The target is an archaeal 5-formyltetrahydrofolate cyclo-ligase: MNKDGLRKVMIGKRNFLTKQEIFDKSKLVQQNLFSLPEFQQAKNVLSYVSFGTEVRTQDIIEHCLIEGKKVVVLFTDIQKHKLLLFKFESFELLAPSDFGIPEPNPKIAKPAKAKDLDLIIAPGLAFDEHKHRVGYGKGYFDSFLSDLKNKSPVVALAYDFQVVDSVPVEENDVKVDKIVTDKRIIE

The starting design is a 64-residue minibinder: MKKKYTKKQRKKARKLLEKSERAYASLFEAIKNNDKLTEEEKREQMQELDANFQSSKHVFQEIL

Predicted structure:
């Protein structure tokens, strides 16, 4: 099965989750993430802001802020074809968009740099036990990770059903350092 | 893992909860007033936003 076929399968599996299942599974992922030394020791954390059926990160971000960790979030700039990094101090950063999905408020958003990060929380659609990752197909996150390959641990969050025996691998794909699921930690 | 929270962390949680209440209120109003959405799309997006808000409130209240 190629990457596009695997993406469709995993989107379909995520779409069968009820809202309650998403919250319950995300809570288990969060518990496993919080057990990691990489999380406990991190002072500057990058995370995605989850949407839809993704493993939820809102509670993770809130716990980071309360513990005094600095949080950086990423958003896609489609016009510039790249990821943008912003400091996250509260959910006041999020503004309404034309499609109703919150996005960073450009009037108050403060840019962030990747060089001070000591943990990266990564999304994805499919993973394997060798820590290969298949993303959403645009390549922006793989390019971002490639620029950081010598700096910060990368921990992916996933539902356990997103972990398969083997994913297709291409030369420019970037492995994660660990995968945290609702059932286990793959390292 | 068992969670223990200091008085400083609880004060920060209270401040963050207040900010979240304002932020979510603004987002609810933006969805409600978005003429580009159907009534069904508004309902679905408001339900998702409300679920995120209730989860956020629960996190802060467990710390307080």
């Amino acid at each position: 099965m190629n990457k596009d076929g695997l993406r469709k399968v995993m989107i379909g599996k995520r779409n069968f989750l009820t809202k309650q299942e998403i919250f319950d599974k995300s809570k288990l992922v969060q518990q496993n993430l919080f057990s990691l030394p990489e999380f406990q020791q991190a002072k500057n954390v990058l995370s995605y802001v989850s949407f839809g059926t993704e493993v939820r990160t809102q509670d993770i971000i809130e716990h980071c802020l309360i513990e005094g960790k600095k949080v950086v979030v990423l958003f896609t700039d489609i016009q510039k074809h790249k990821l943008l990094l912003f400091k996250f101090e509260s959910f006041e950063l999020l503004a309404p968009s034309d499609f109703g999905i919150p996005e960073p408020n450009p009037k108050i958003a403060k840019p962030a740099k990747a060089k001070d990060l000591d943990l990266i929380i990564a999304p994805g659609l499919a993973f394997d036990e060798h820590k290969h990752r298949v993303g959403y197909g645009k390549g922006y996150f793989d390019s971002f990770l490639s620029d950081l390959k010598n700096k910060s641990p990368v921990v992916a969050l996933a539902y356990d059903f997103q972990v398969v025996d083997s994913v297709p691998v291409e030369e420019n794909d970037v492995k994660v350092d660990k995968i945290v699921t609702d059932k286990r930690i793959i390292e | 893992m068992k969670k223990k929270y200091t008085k400083k962390q609880r004060k920060k949680a209270r401040k963050l909860l207040e900010k979240s209440e304002r932020a979510y209120a603004s987002l609810f109003e933006a969805i409600k007033n978005n003429d580009k959405l159907t009534e069904e799309e508004k309902r679905e997006q408001m339900q998702e936003l409300d679920a995120n808000f209730q989860s956020s409130k629960h996190v802060f209240q467990e710390i307080l």

The binder lays two helices across a site that includes the target helix bearing Asp59, Glu62, His63, Leu65 and Ile66. Binder helix 1 runs from target Ile66 toward the stretch from Ser90 to Pro96, while helix 2 comes back past target Gly52 and Arg56. All structures and outcomes here come from a predictive model rather than measurement, and real binding may differ.

Binder Lys19, in helix 1, rests against target Ser90. Is the Lys19→Asn variant predicted to bind more tightly than the starting design?

No, about as tightly. Asparagine keeps the Ser90 contact and also touches target Glu92, which suggests that the long, charged side chain is dispensable here. The change is not kept.

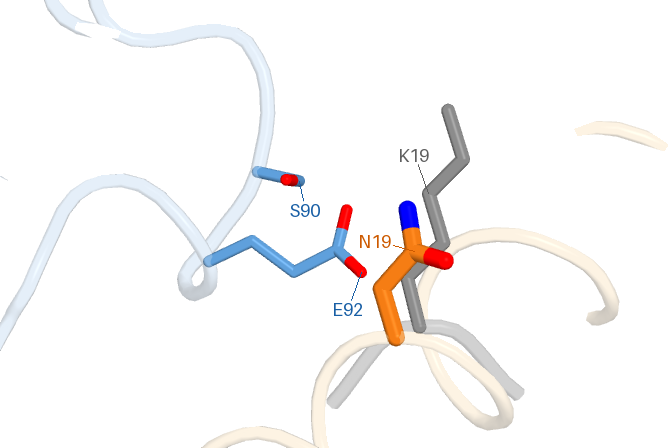
Binder Lys19→Asn beside target Ser90 and Glu92, with the old side chain in gray, the new one in orange and target residues in blue. The close-ups each come from a single predicted structure, whose polar contacts are dashed; only those that persist from model to model count as bonds in the text.

Suppose Leu37→Tyr is made in the loop between the binder's helices, where leucine has no lasting contact with the target. Is a poorer binder expected?

No, one about as good as before. Tyrosine hydrogen-bonds to the backbone of target Ser97 and lies against Ser97 and Asp98. Contacts between loops may cost as much in flexibility as they return. Leu37 stays.

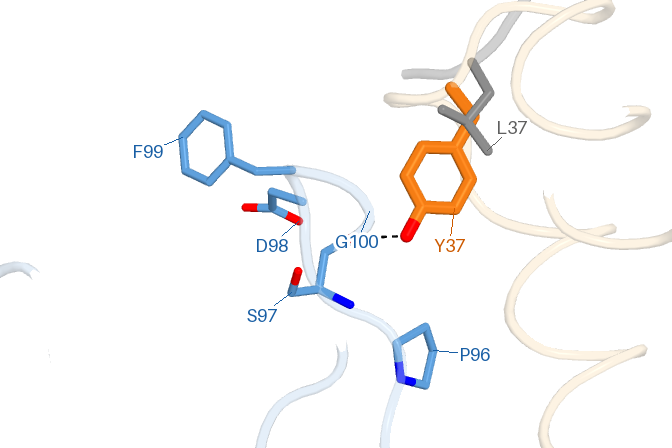
Binder Leu37→Tyr with the target stretch from Pro96 to Gly100.

In helix 1, binder Lys12 hydrogen-bonds to the backbone of target Leu65 and leans on Ile66. Is it true or false that Lys12→Arg weakens predicted binding?

False, the model favors the variant. The hydrogen bond moves to the backbone of target Ile66, and arginine contacts both Ile66 and Gly68. Its longer reach and broad charged tip probably suit the exposed carbonyls at the end of this target helix. Arg12 is carried forward.

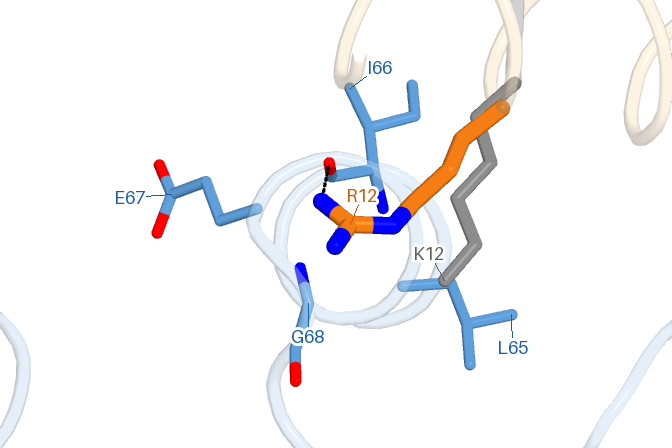
Binder Lys12→Arg near target Leu65, Ile66, Glu67 and Gly68.

Binder Asn52, in helix 2, hydrogen-bonds to target Arg56 and meets Gln58 through both packing and a backbone hydrogen bond. Which way does Asn52→Gln move computed binding?

Upward, by a large margin. Glutamine keeps only the packing against Gln58, but elsewhere binder Ser20 gains a hydrogen bond to target Glu62, and binder Tyr5 and Tyr24 meet target His63 and Phe91, respectively. Binder Lys36 leaves target Asp98. The extra methylene may let the whole binder settle differently, outweighing the lost bonds. Gln52 joins Arg12 in the best design so far.

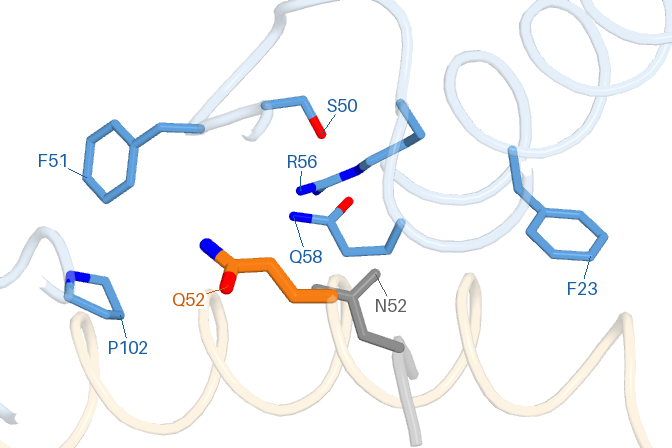
Binder Asn52→Gln among target Phe23, Ser50, Phe51, Arg56, Gln58 and Pro102.

Binder Leu16, in helix 1, sits against target Leu65 and Ile66. Does the Leu16→Tyr variant bind more tightly in the model than the best design so far?

No, much less tightly. Tyrosine keeps Leu65 but loses Ile66, as does binder Ala13, and the salt bridge from binder Lys3 to target Glu67 disappears. The ring seems too bulky for this hydrophobic patch and may lift the start of the helix away. Leu16 stays.

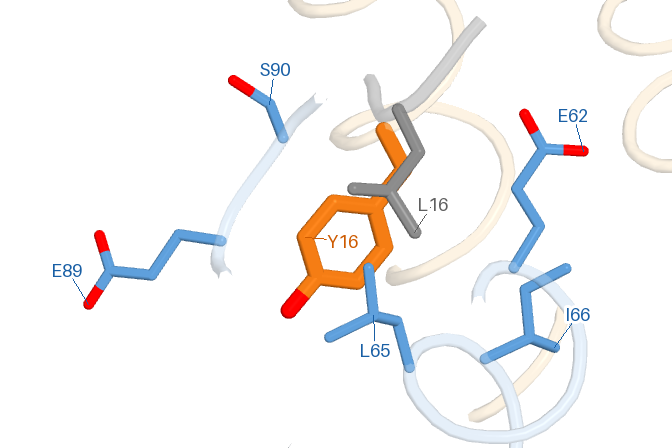
Binder Leu16→Tyr with target Glu62, Leu65, Ile66, Glu89 and Ser90.

Suppose Gln9→His is made early in binder helix 1, where glutamine only grazes target Ile66 and Glu67. Does the model expect a poorer binder?

No, a comparable one. Histidine settles against target Ile66, and binder His58 gains a hydrogen bond to target Lys27. A little more packing at the rim of the site apparently adds little, and the change is set aside.

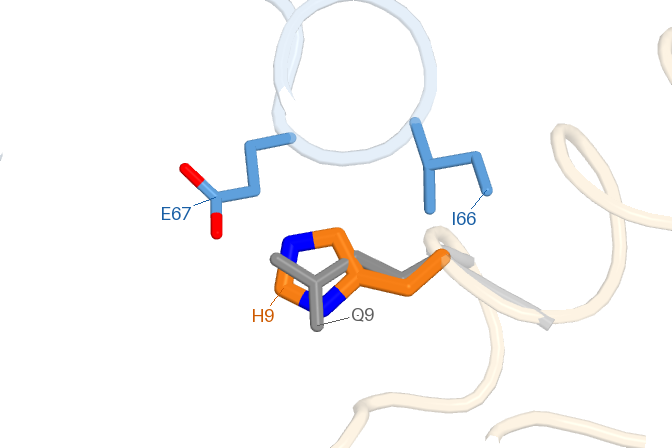
Binder Gln9→His beside target Ile66 and Glu67.

Binder Val59, in helix 2, contacts target Asp59, Glu62 and His63. Is it true that Val59→Tyr gives a weaker binder in the prediction?

True, a far weaker one. Tyrosine touches target Glu62, His63 and Ile66 and even hydrogen-bonds to His63. However, binder Tyr5 and Ala13 lose their packing, and binder Ser20 loses its bond to target Glu62. The large ring probably wedges the proteins apart, gaining contacts at the expense of others. It is not kept.

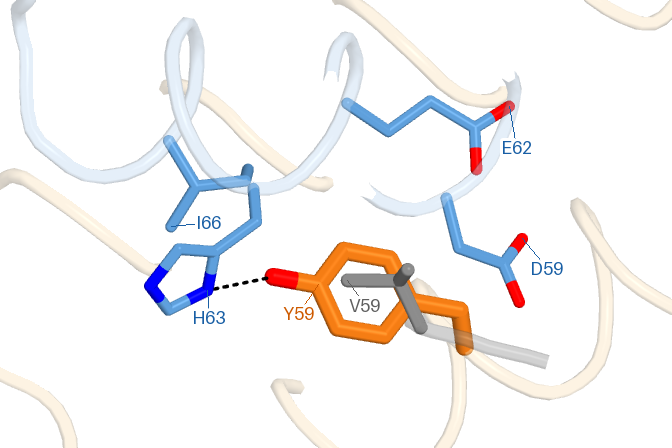
Binder Val59→Tyr with target Asp59, Glu62, His63 and Ile66.

Binder Ala23, in helix 1, lies against target Phe91 and Glu92. In which direction, if any, does Ala23→Tyr shift predicted binding?

Downward, and steeply. Tyrosine touches target Phe91 and Leu94, while binder Tyr24 comes off Phe91 and the bond from binder Ser20 to target Glu62 breaks. The helix likely passes too close to the target here to accommodate a ring. Ala23 stays.

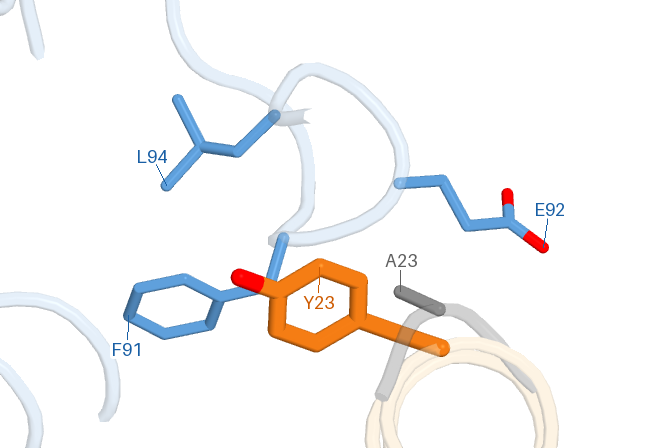
Binder Ala23→Tyr near target Phe91, Glu92 and Leu94.

Binder Lys3, in the loop before helix 1, forms a salt bridge with target Glu67. Is the Lys3→Thr variant expected to bind more tightly than the best design so far?

No, with much the same strength. Threonine makes no persistent contact with the target, so the salt bridge appears to be worth little, as is common for flexible, water-exposed charge pairs. Lys3 remains.

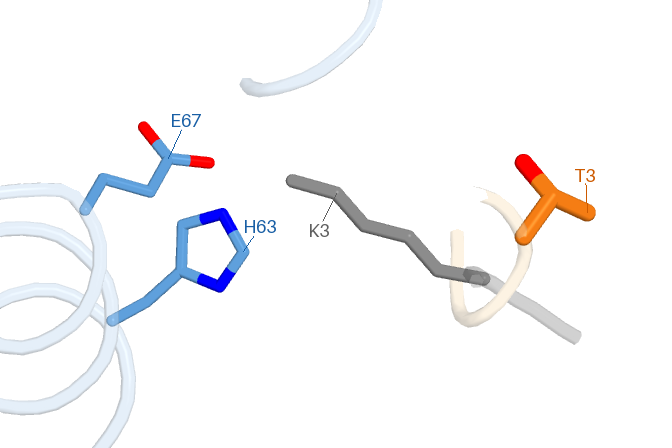
Binder Lys3→Thr with target His63 and Glu67.

Suppose Ser56→Lys replaces the serine in binder helix 2 that hydrogen-bonds to target Glu62. Is the result predicted to be a poorer binder?

Yes, a much poorer one. The model cannot place this design on the target with confidence, so there are no new contacts to interpret. Lysine might seem a match for the acidic target residues nearby, but it may simply be too long to fit. Ser56 stays.

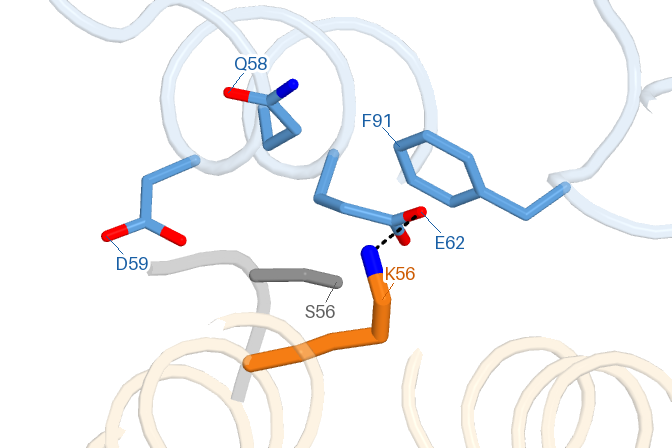
Binder Ser56→Lys with target Gln58, Asp59, Glu62 and Phe91.

Binder His58, in helix 2, rests on target Phe23 and Lys27. Is it true or false that His58→Leu weakens modelled binding?

True, and by a lot. Leucine finds no stable contact. Binder Ala51 now touches target Phe23, but binder Tyr5, Ser20 and Tyr24 all lose interactions. A flat, polar ring probably suits a surface that is part aromatic and part charged better than a branched hydrocarbon does. His58 is retained.

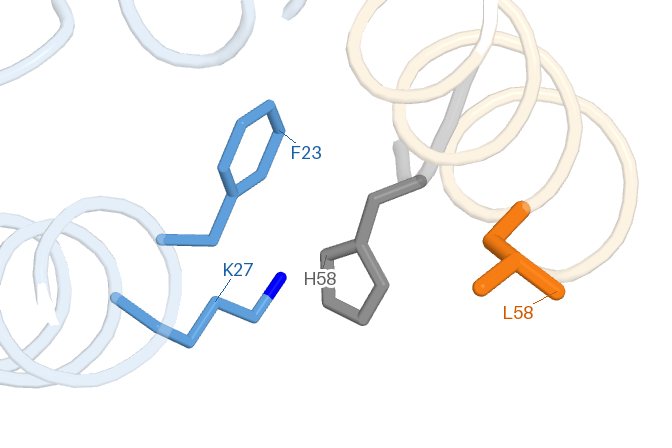
Binder His58→Leu beside target Phe23 and Lys27.

Val59→Ala trims the valine in binder helix 2 that contacts target Asp59, Glu62 and His63. Which way does predicted binding go?

Upward: it improves. Alanine still touches Asp59 and Glu62 but gives up His63, and binder Ser55 gains a hydrogen bond to the backbone of target Asp59. A smaller side chain plausibly lets the helices draw closer, which also fits the result with tyrosine. Ala59 is carried forward with Arg12 and Gln52.

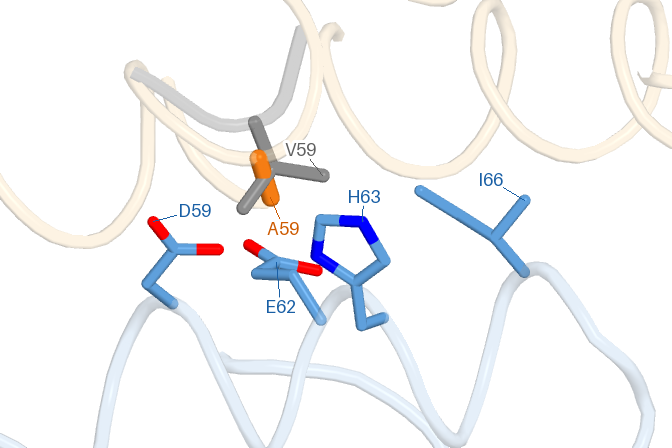
Binder Val59→Ala with target Asp59, Glu62, His63 and Ile66.

Ala23→Val modestly enlarges the residue in binder helix 1 that meets target Phe91 and Glu92. Is this variant computed to bind more tightly than the best design so far?

No, far less tightly. Valine touches the same target residues, but binder Lys19 loses target Ser90 and binder Tyr24 loses target Phe91. Together with the tyrosine result, this suggests there is room for little more than a methyl group. The change is dropped.

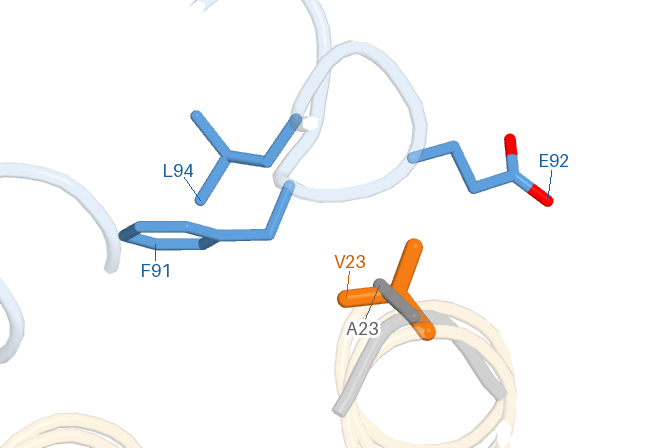
Binder Ala23→Val near target Phe91, Glu92 and Leu94.

Suppose Ser26→Tyr is made in binder helix 1, where serine has no regular partner on the target. Is the binder expected to become poorer?

No, it fares about as well as before. Tyrosine lies against target Pro96, and binder Tyr5 reaches target Ile66. Aromatic rings often pair well with proline, so the contacts do not explain the lack of a gain. Ser26 stays.

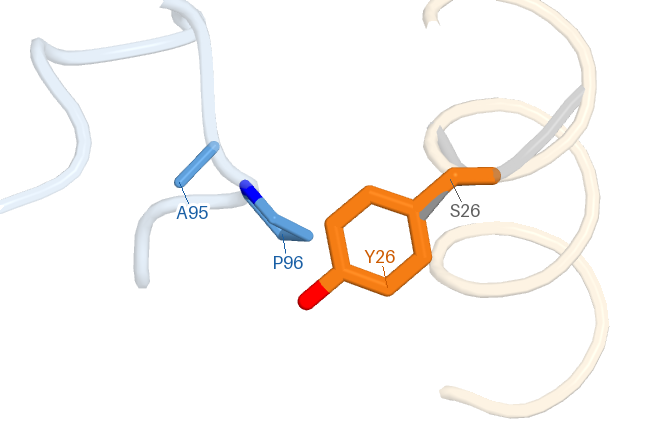
Binder Ser26→Tyr beside target Ala95 and Pro96.

Ser56→Ala removes the hydroxyl in binder helix 2 that hydrogen-bonds to target Glu62. Is it true that this weakens predicted binding?

False; it barely shifts. Alanine only brushes target Gln58, Asp59, Glu62 and Phe91. Since alanine is tolerated and lysine is not, small size seems to matter more here than the hydrogen bond. The design keeps Ser56.

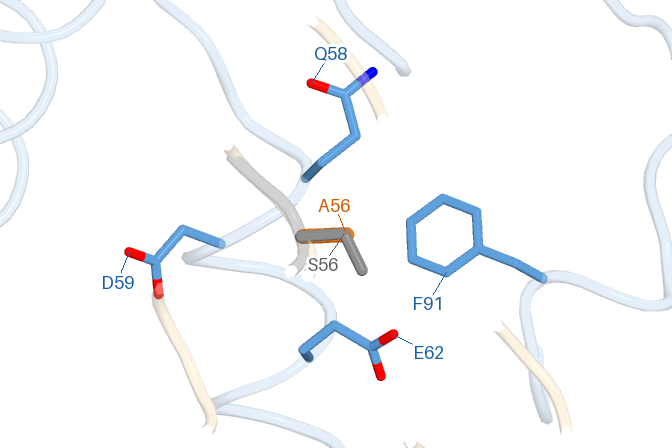
Binder Ser56→Ala with target Gln58, Asp59, Glu62 and Phe91.

Binder Gln9, in helix 1, has only glancing contact with target Ile66 and Glu67. In which direction, if any, does Gln9→Arg move computed binding?

In neither direction to speak of. Arginine makes fuller contact with both residues, but binder Ile63 loses its hold on target Ile66. The effects may cancel, or, as histidine also suggests, this position may count for little. Gln9 remains.

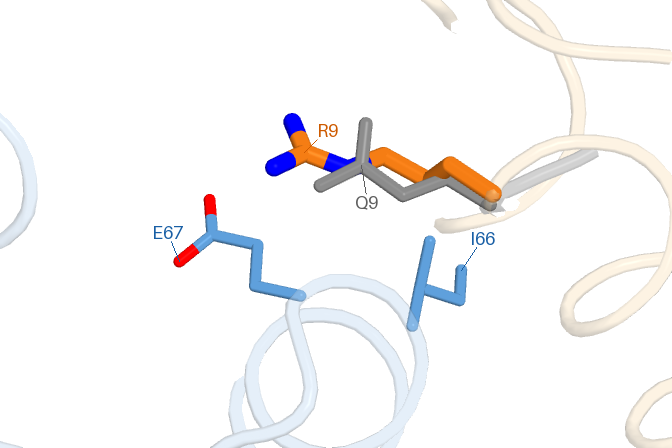
Binder Gln9→Arg beside target Ile66 and Glu67.

Binder Glu48, in helix 2, forms salt bridges with target Lys19 and Arg56, lies against Phe51 and hydrogen-bonds to the backbone of Gly52. Is the Glu48→Thr variant predicted to bind more tightly than the best design so far?

No, much less tightly. Threonine hardly reaches target Lys19, and binder Ser55 and His58 both lose hydrogen bonds to target Asp59. Glutamate's length and negative charge are probably what anchor helix 2 in this basic patch, and threonine has neither. Glu48 stays.

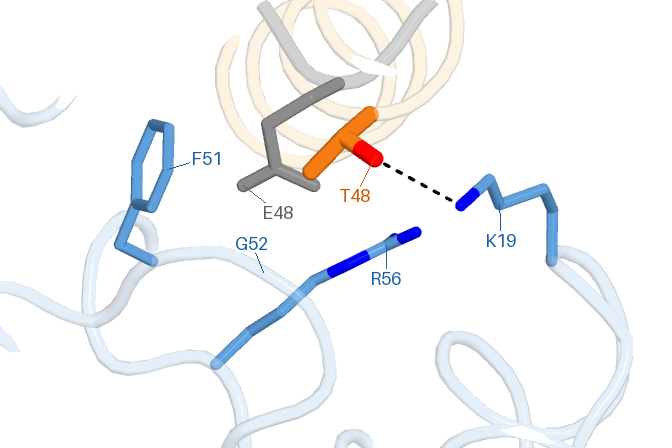
Binder Glu48→Thr among target Lys19, Phe51, Gly52 and Arg56.

Suppose Ala59→Thr replaces the alanine in binder helix 2 that touches target Asp59 and Glu62. Does the model expect a poorer binder?

Yes, a far poorer one. Threonine adds contact with target His63 and a hydrogen bond to the backbone of Asp59. Meanwhile, binder Ser55 and His58 lose their own bonds to target Asp59, and binder Glu48 loses its salt bridge with target Lys19. Threonine is branched like valine, so it likely brings back the crowding that alanine relieves. Ala59 stays.

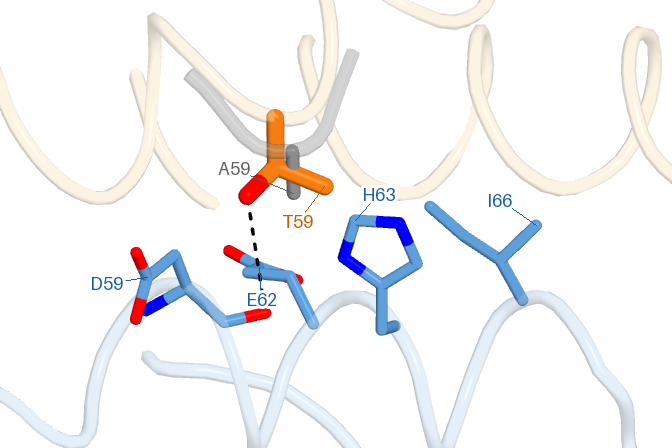
Binder Ala59→Thr with target Asp59, Glu62, His63 and Ile66.

Which design comes out best overall?

It is the one carrying Lys12→Arg/Asn52→Gln/Val59→Ala, which is predicted to bind far better than the starting design and has a confidently modelled interface.

Its sequence is: MKKKYTKKQRKRARKLLEKSERAYASLFEAIKNNDKLTEEEKREQMQELDAQFQSSKHAFQEIL

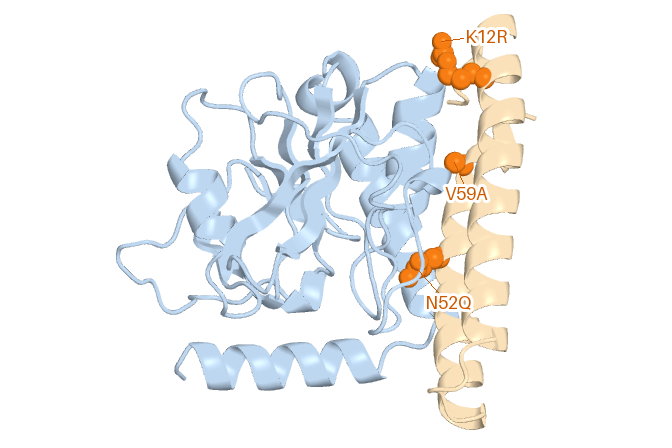
The whole final complex, with the target in pale blue, the binder in pale orange and the side chains that differ from the start as orange spheres.

What does this target want from a binder?

The predictions favor helices that lie close to the target, held by a few well-matched side chains. On binder helix 1, these are arginine at 12 to reach the backbone of target Ile66, and leucine at 16 for the hydrophobic patch at target Leu65 and Ile66, which binder Ala13, Phe60 and Ile63 also cover. On helix 2, they are glutamate at 48 for target Lys19 and Arg56, glutamine at 52 against target Gln58, and histidine at 58 beside target Phe23, Lys27 and Asp59.

Where the fit appears tight, the predictions favor small binder residues: alanine at 23 and 59, and serine or alanine at 56. They disfavor added bulk at those positions, tyrosine at 16, threonine at 48 and leucine at 58. The changes tried at binder positions 3, 9, 19, 26 and 37 make little difference. A new contact alone is a poor guide to predicted binding, because a larger side chain can gain one while disturbing others across the interface.